# Side-chain preferences of a minibinder against a Dyadobacter lipocalin-like protein

The target was a lipocalin-like domain-containing protein from Dyadobacter: MRKLAILFFALGIFSCKKDKESFAPENYLFSAEKNDEKWTGTTEISLQAPDSDTLTLLFKANNSNEVLWVKIKFNEIGSYPLKGNQAGYYSTVGGDVISSNYVMANGDVGHLTVTKYNPAQKLIEGTFDISLTKQYANPENNINILKFANGCFKWKLLK

The starting design was a minibinder of 68 residues: NIFNPYGEGEEYTLDIEDYTVNVNSYEHLGEIRYLMQIIAKDGSDIPIDEIIRIRKKAREAIKKREAQ

Folding the sequences together gives this model.
């Protein structure tokens, strides 16, 4: 009696710290929880301008139709408290029509931590936790706050 | 109203039928990109079919503008 074969909750989420293995596809992933649900995608990092020390980090999900972005004045490994225009989120229709936008409002808290930086290998790894408040949505929705928790990312420039 | 992560770029509006389209055109990684916000002039929510239809017209206008 009894032994039912249960179809699995197999989920190989890439944990930034536990497995020592790199993110797959190795060099550009992030994972987080968005309002308590798994939220994963790709990471894009660039300088805001050619002579700037401001890094812009994009965490792109759902075929790039969702973007969480962060701006920091980069100073290698360390913790970066975020405020004001240093973080935001938007969603789109077709990649270019804004359907929702969330910003840091008073009382919102955000942190990004760079945990690894190797300029010779052009590698950056880190974590984030960010809270954002709805500024706009069409159609309207009842989601007033986005909480991105337990975020982690890796980015390695292949060239 | 338009928010992009880089905070710079050209901002302009298009009038298309009963909609205002706010456009932010910016350069990222050597490519020109844009984001737009489609707003009904009467302030109503816009059904997804209508967003797609107006998006197509807006993209044509943006393309024409950037070819100058």
């Amino acid at each position: 009696m009894r032994k039912l074969a249960i179809l699995f909750f197999a989920l190989g989420i890439f944990s930034c710290k536990k497995d020592k293995e790199s993110f797959a596809p190795e060099n550009y992933l992030f994972s987080a929880e968005k309002n308590d649900e798994k939220w994963t995608g790709t990471t894009e990092i660039s300088l805001q301008a050619p002579d700037s020390d401001t890094l812009t980090l994009l965490f792109k999900a759902n075929n790039s139709n969702e973007v969480l972005w962060v701006k920091i004045k980069f100073n290698e490994i360390g913790s970066y408290p975020l405020k004001g225009n240093q973080a935001g989120y938007y969603s789109t229709v077709g990649g270019d029509v804004i359907s929702s936008n969330y910003v840091m409002a008073n009382g919102d808290v955000g942190h990004l931590t760079v945990t690894k930086y190797n300029p010779a290998q052009k590698l950056i790894e880190g974590t984030f936790d960010i809270s954002l408040t709805k500024q706009y949505a069409n159609p309207e929705n009842n989601i007033n706050i986005l909480k991105f928790a337990n975020g982690c990312f890796k980015w390695k420039l292949l060239k | 109203n338009i928010f992009n992560p880089y905070g710079e770029g050209e901002e302009y509006t298009l009038d298309i039928e009963d909609y205002t389209v706010n456009v932010n055109s910016y350069e990222h990684l050597g490519e020109i990109r844009y984001l737009m916000q489609i707003i009904a002039k009467d302030g109503s929510d816009i059904p997804i079919d209508e967003i797609i239809r107006i998006r197509k017209k807006a993209r044509e206008a943006i393309k024409k503008r950037e070819a100058q």

The site lay across several target strands and their loops. Binder strand 3 paired, through the backbone of Met36, with target Asp96 and Ile98. The binder's helix laid Ile48 and Ile51 against target Val93, while its Arg55 and Arg59 formed salt bridges with target Asp96. The binder's N-terminal loop covered target Thr56, Leu58 and Trp69.

All structures and changes in binding were computed, not measured. Each trial applied its edits to the best binder so far, called the parent sequence.

## 1. F3P, L29R and D45S

The F3P, L29R and D45S variant was predicted to bind more tightly than the starting design. Binder Phe3 had rested on target Trp69, whereas Pro3 lay against target Tyr90, Ile98 and Asn101, and binder Pro5 also reached Tyr90. Proline restricts the backbone and may have settled the loop onto this largely hydrophobic patch. Binder positions 29 and 45 stayed peripheral, although their contributions could not be separated. All three edits were carried forward.

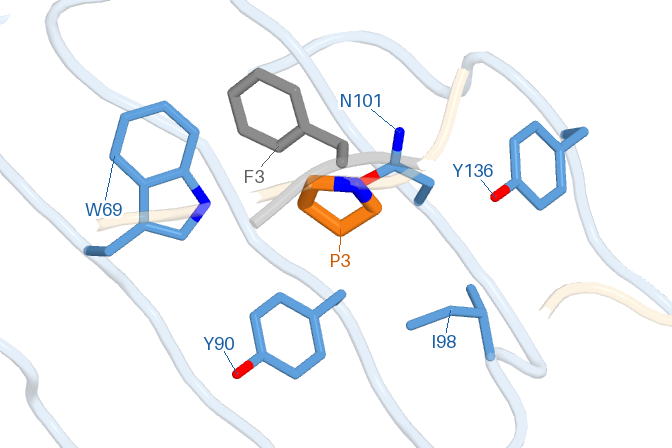
F3P with target Trp69, Tyr90, Ile98 and Asn101, showing the old side chain in gray, the new in orange and target residues in blue. Here and below, any dashes link polar atoms that lie close in one sampled model; the text goes by what most predictions agree on, which may be fewer bonds.

## 2. Y34K, L35F and R55E

Together, Y34K, L35F and R55E severely impaired predicted binding and were discarded. The variant could not be placed reliably on the target, so only the old contacts offered clues. All three binder residues had touched target Asp96, and replacing Arg55 with glutamate plausibly turned attraction into repulsion. Phenylalanine may also have crowded the space that binder Leu35 had filled beside target Tyr90 and Ile98.

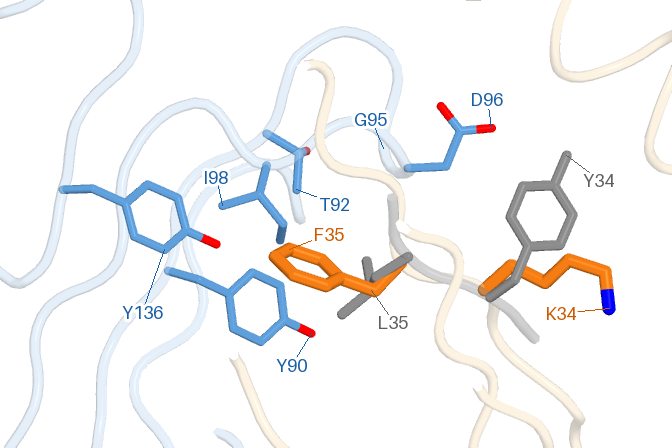
L35F and Y34K laid onto the earlier design's pose, near target Tyr90, Asp96 and Ile98.

## 3. P3F and P5F

P3F and P5F were expected to lower affinity, and both prolines were retained. Binder Phe3 only grazed target Ile98, giving up Tyr90 and Asn101. Binder Phe5 lay on target Thr56 and Leu58 but no longer on Trp69 or Tyr90. The larger rings thus covered less of the original patch, suggesting that loop shape mattered more than hydrophobic bulk.

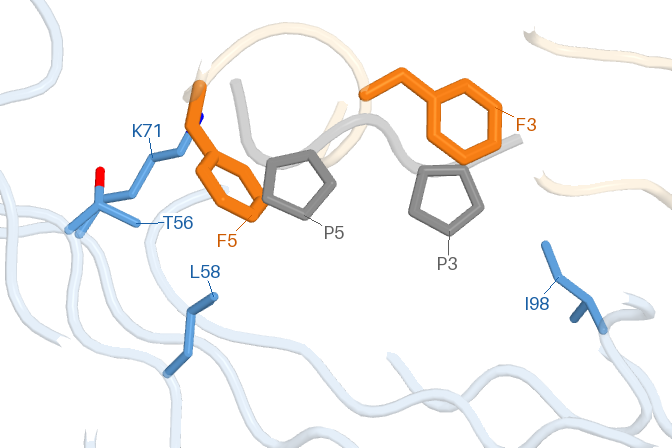
P5F and P3F near target Thr56, Leu58 and Ile98, with the old binder laid onto the new pose.

## 4. G7Y and Y34I

The G7Y and Y34I variant was predicted to bind about as well as the parent sequence, which was kept. Binder Tyr7 settled against target Gln48, which glycine had only brushed, while binder Ile34 lost most of the former tyrosine's contact with target Asp96. Either these changes offset each other or neither contact contributed much.

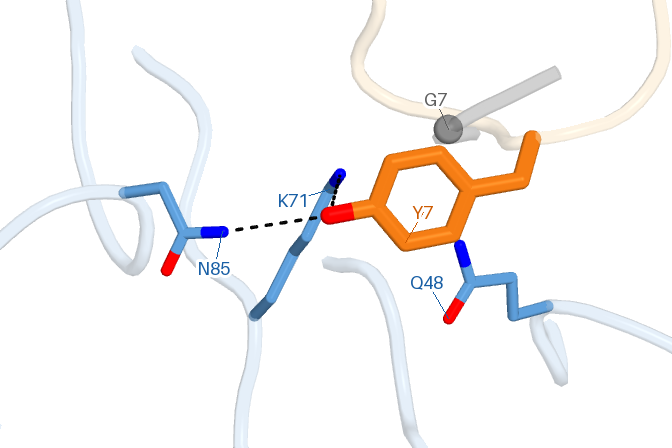
G7Y with target Gln48, Lys71 and Asn85.

## 5. N4S and Q37V

N4S and Q37V made no clear difference to modelled binding and were not adopted. Binder Ser4 formed a backbone hydrogen bond to target Lys71, and binder Val37 added target Ile98 to the existing Tyr136 contact. Valine suits a strand and nonpolar neighbours, but binder Pro5 also came away from target Leu58, possibly cancelling any gain.

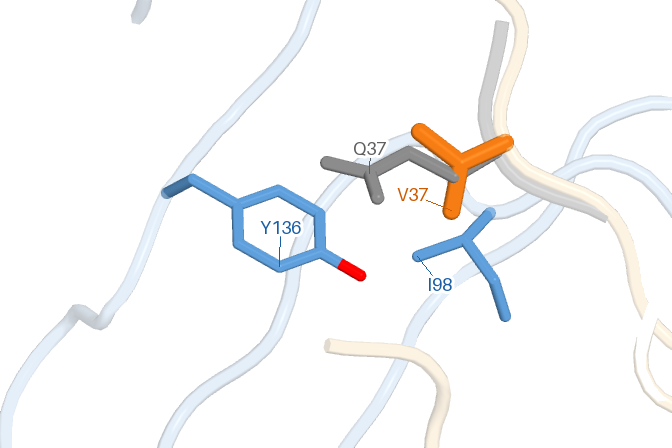
Q37V with target Ile98 and Tyr136.

## 6. Y34F, L35V and M36E

Y34F, L35V and M36E were expected to reduce affinity and were set aside. Binder Glu36 preserved the backbone pairing but placed a negative charge near target Asp96, where methionine had been neutral. The shorter binder Val35 kept target Ile98 while losing Tyr90 and Asp96, and binder Phe34 scarcely reached that aspartate. Repulsion and thinner packing were both plausible causes.

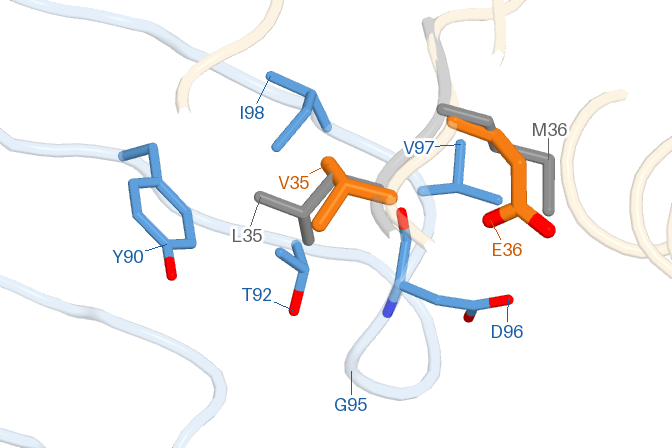
M36E and L35V with target Tyr90, Asp96, Val97 and Ile98.

## 7. I38L and R59H

The I38L and R59H variant roughly matched the parent sequence in predicted binding and did not replace it. Binder Leu38 retained the packing on target Val97 and the backbone hydrogen bond to target Asn138. Binder His59 offered target Asp96 a hydrogen bond in place of a salt bridge, suggesting that a polar partner sufficed here while binder Arg55 remained.

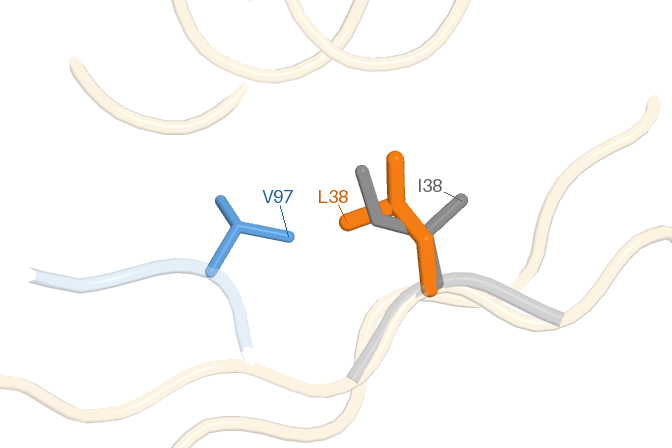
I38L beside target Val97.

## 8. Q37M, I46K and I52L

Q37M, I46K and I52L left computed binding about level, so the parent sequence stood. Binder Met37 reached target Ile98 as well as Tyr136. Binder Leu52 gained contact with target Val93 as binder Ile51 lost it, and binder Lys46 abandoned the isoleucine's packing and backbone hydrogen bond at target Asn138. The new hydrophobic contacts may have compensated for those losses.

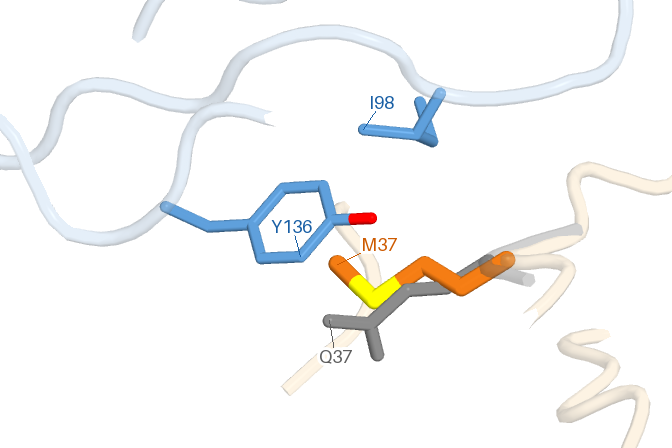
Q37M with target Ile98 and Tyr136.

## 9. P5V, Y6L and Y34L

P5V, Y6L and Y34L were expected to leave affinity intact and were not carried forward. Binder Val5, compact like proline, held target Leu58 and Trp69 but lost Tyr90. Binder Leu6, lacking a hydroxyl, gave up a hydrogen bond to target Glu44 and most of its packing, while binder Leu34 only skimmed target Asp96. Neither binder tyrosine appeared essential.

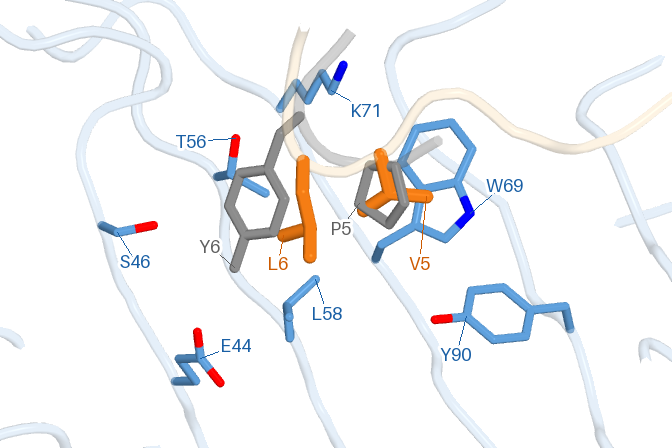
P5V and Y6L with target Glu44, Leu58, Trp69 and Tyr90.

## 10. P3A, N4R and I46W

The P3A, N4R and I46W variant was predicted to bind far more weakly than the parent sequence and was rejected. Binder Ala3 left target Tyr90, Ile98 and Asn101 for Trp69, and binder Pro5 lost Tyr90, much as in the starting design. Binder Arg4 gained a backbone hydrogen bond to target Lys71, whereas binder Trp46 lost one to target Asn138. Since that loss had been tolerated in trial 8, removal of the proline was the likelier cause, although tryptophan's bulk could have contributed.

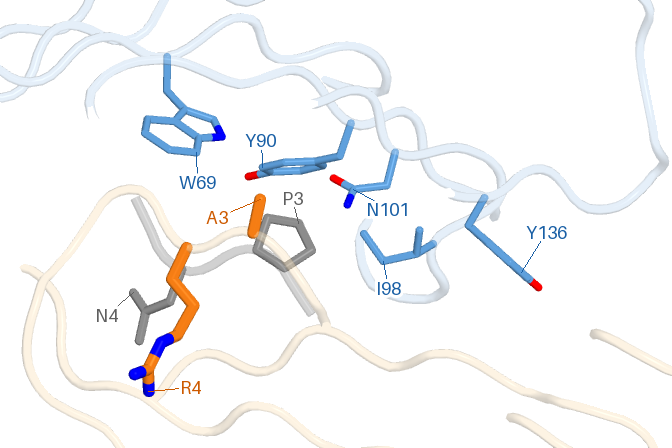
P3A and N4R with target Trp69, Tyr90, Ile98 and Asn101.

## 11. R29K and I51V

R29K and I51V had little effect on predicted binding, and the parent sequence was kept. Binder Lys29 preserved a positive charge at the rim, just touching target Glu44. Binder Val51 still met target Val93 despite being one carbon smaller, so this helix contact seemed to tolerate modest trimming.

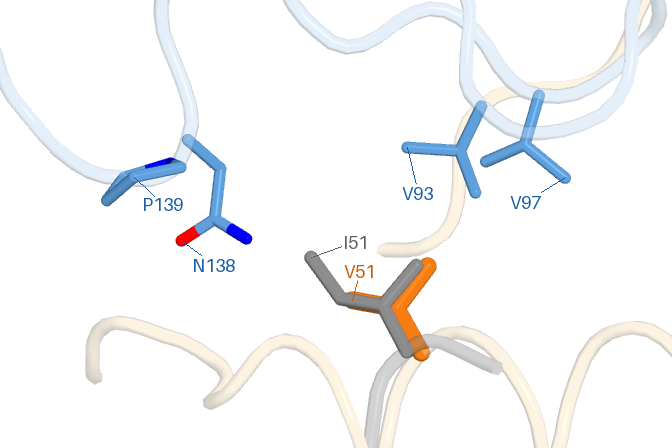
I51V with target Val93, Val97, Asn138 and Pro139.

## 12. P5W, M36I and R55H

P5W, M36I and R55H were expected to lower affinity sharply and were discarded. Binder Trp5 added hydrogen bonds to target Thr56 and Tyr90, but binder Pro3 lost target Ile98 and Asn101. Binder Ile36 maintained the strand pairing. Binder His55 traded the salt bridge with target Asp96 for a hydrogen bond and no longer reached the backbone of target Gly94. The disturbed loop and missing arginine probably outweighed the added contacts.

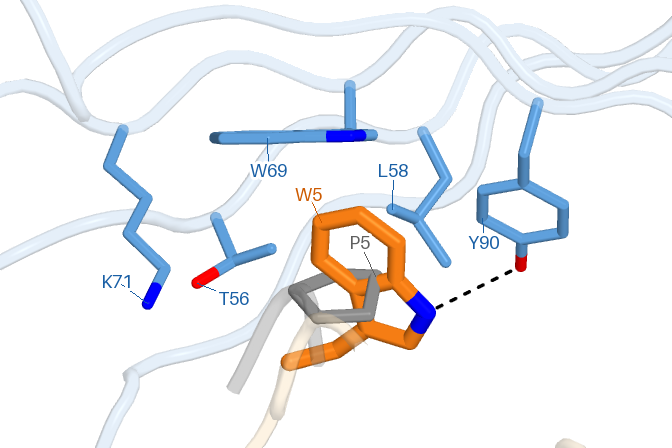
P5W with target Thr56, Leu58, Trp69 and Tyr90.

## 13. Y26F and I32K

The Y26F and I32K variant was predicted to bind more tightly and became the parent sequence. Neither binder position, on strands 2 and 3 respectively, touched the target consistently before or after. Elsewhere, binder Pro5 and Ser45 gained hydrogen bonds to target Lys71 and Glu140 respectively, while binder Asn1 and Tyr6 lost contacts. An indirect effect through the fold was possible, but the contacts did not explain the improvement.

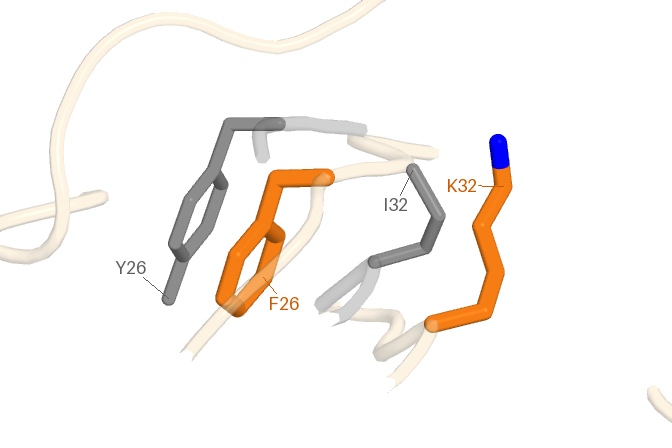
Y26F and I32K, with no target residue close enough to be drawn.

## 14. E31K, I52E and K64E

E31K, I52E and K64E did not appreciably shift modelled binding and were not adopted. The charge reversals at binder positions 31 and 64 lay outside the interface, and binder Glu52, like the isoleucine before it, only brushed target Val93. These charges were probably too peripheral to matter.

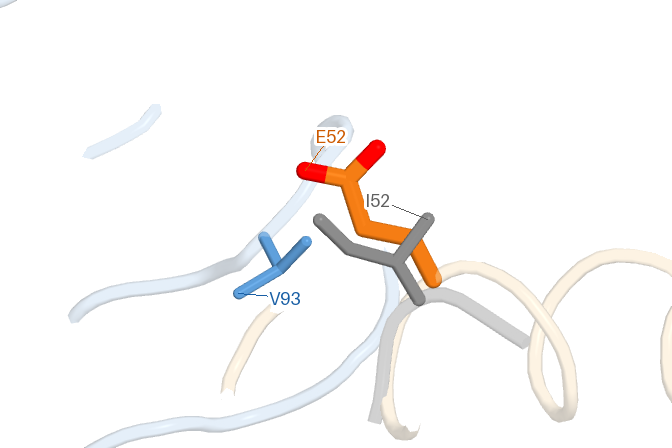
I52E near target Val93.

## 15. P3Y, R33S and I46S

P3Y, R33S and I46S were expected to weaken affinity greatly, and the parent sequence stood. The binder shifted on the target, its Tyr3 leaving the patch around target Tyr90 and its Ser46 losing target Asn138. Binder Ser33 made no lasting contact, but the arginine had hardly touched the target either. Losing packing in two separate loops may have let the binder slide.

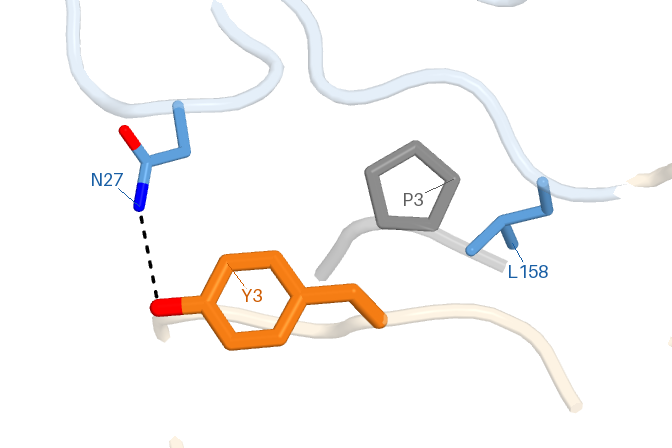
P3Y near target Asn27 and Leu158, with the old binder laid onto the new pose.

## 16. I48V and R55P

The I48V and R55P variant was predicted to bind much more weakly and was rejected. Binder Pro55 still touched target Val97 but lost both the Asp96 salt bridge and the Gly94 hydrogen bond. Binder Val48 and Ile51 came away from target Val93, and the preceding loop lost hydrogen bonds to target Asn138 and Glu140. Proline cannot donate a helical backbone hydrogen bond, so a distorted helix could explain these wider losses.

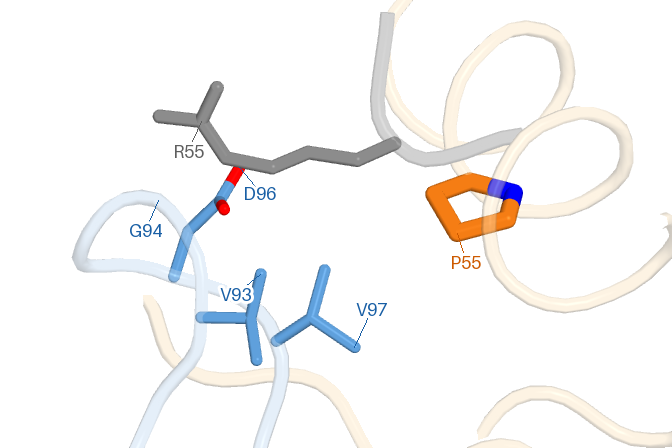
R55P with target Val93, Gly94, Asp96 and Val97.

## 17. Y6V, I38V and R55S

Y6V, I38V and R55S impaired predicted binding and were not kept. Binder Val6 lost target Leu58, and binder Val38 lost both the packing on target Val97 and the backbone hydrogen bond to target Asn138. Binder Ser55, short and uncharged, engaged neither Gly94 nor Asp96 of the target. Each edit shortened a side chain, and lost reach was a plausible shared explanation.

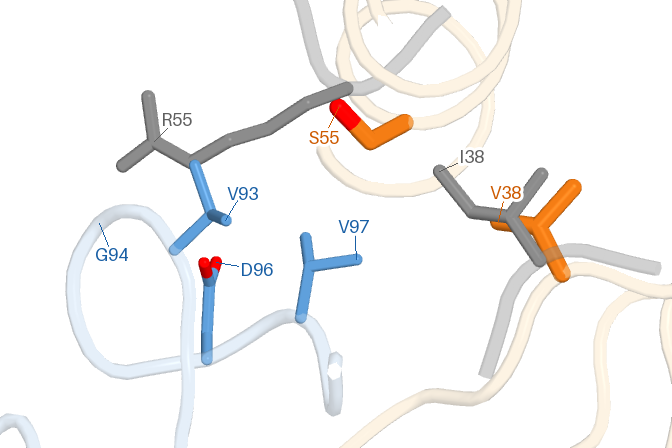
R55S and I38V with target Gly94, Asp96 and Val97.

## The resulting design and the target's preferences

The best design carried F3P, Y26F, L29R, I32K and D45S. It had a confidently modelled interface and was predicted to bind more tightly than the starting design.

Its sequence was: NIPNPYGEGEEYTLDIEDYTVNVNSFEHRGEKRYLMQIIAKDGSSIPIDEIIRIRKKAREAIKKREAQ

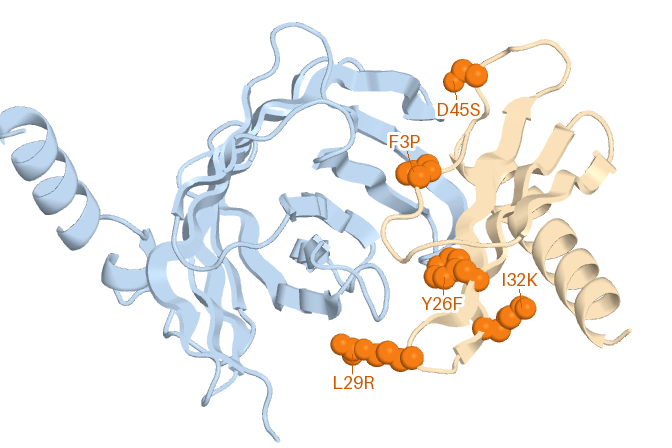
The final complex, with the target pale blue, the binder pale orange and side chains that differ from the start as orange spheres.

The predictions favored a binder built around target Gly94 to Ile98, although edits always came in groups and each residue's role remained an inference. Arginine at binder position 55 combined a salt bridge to target Asp96, a hydrogen bond to Gly94 and packing on Val97, and every variant lacking it fared worse. Binder strand 3 was best served by neutral, hydrophobic side chains: leucine at 35, methionine at the backbone-paired position 36, and isoleucine or leucine at 38.

On either side, the predictions favored compact nonpolar residues: proline at binder position 3 against target Tyr90 and Ile98, proline or valine at 5 against target Leu58 and Trp69, and aliphatic residues at 48 and 51 over target Val93. Binder positions 34, 37, 52 and 59 accepted some variation. The results argued against acidic residues near target Asp96, aromatic rings in place of the loop prolines, proline within the helix, and shorter side chains at binder positions 35, 38 and 55.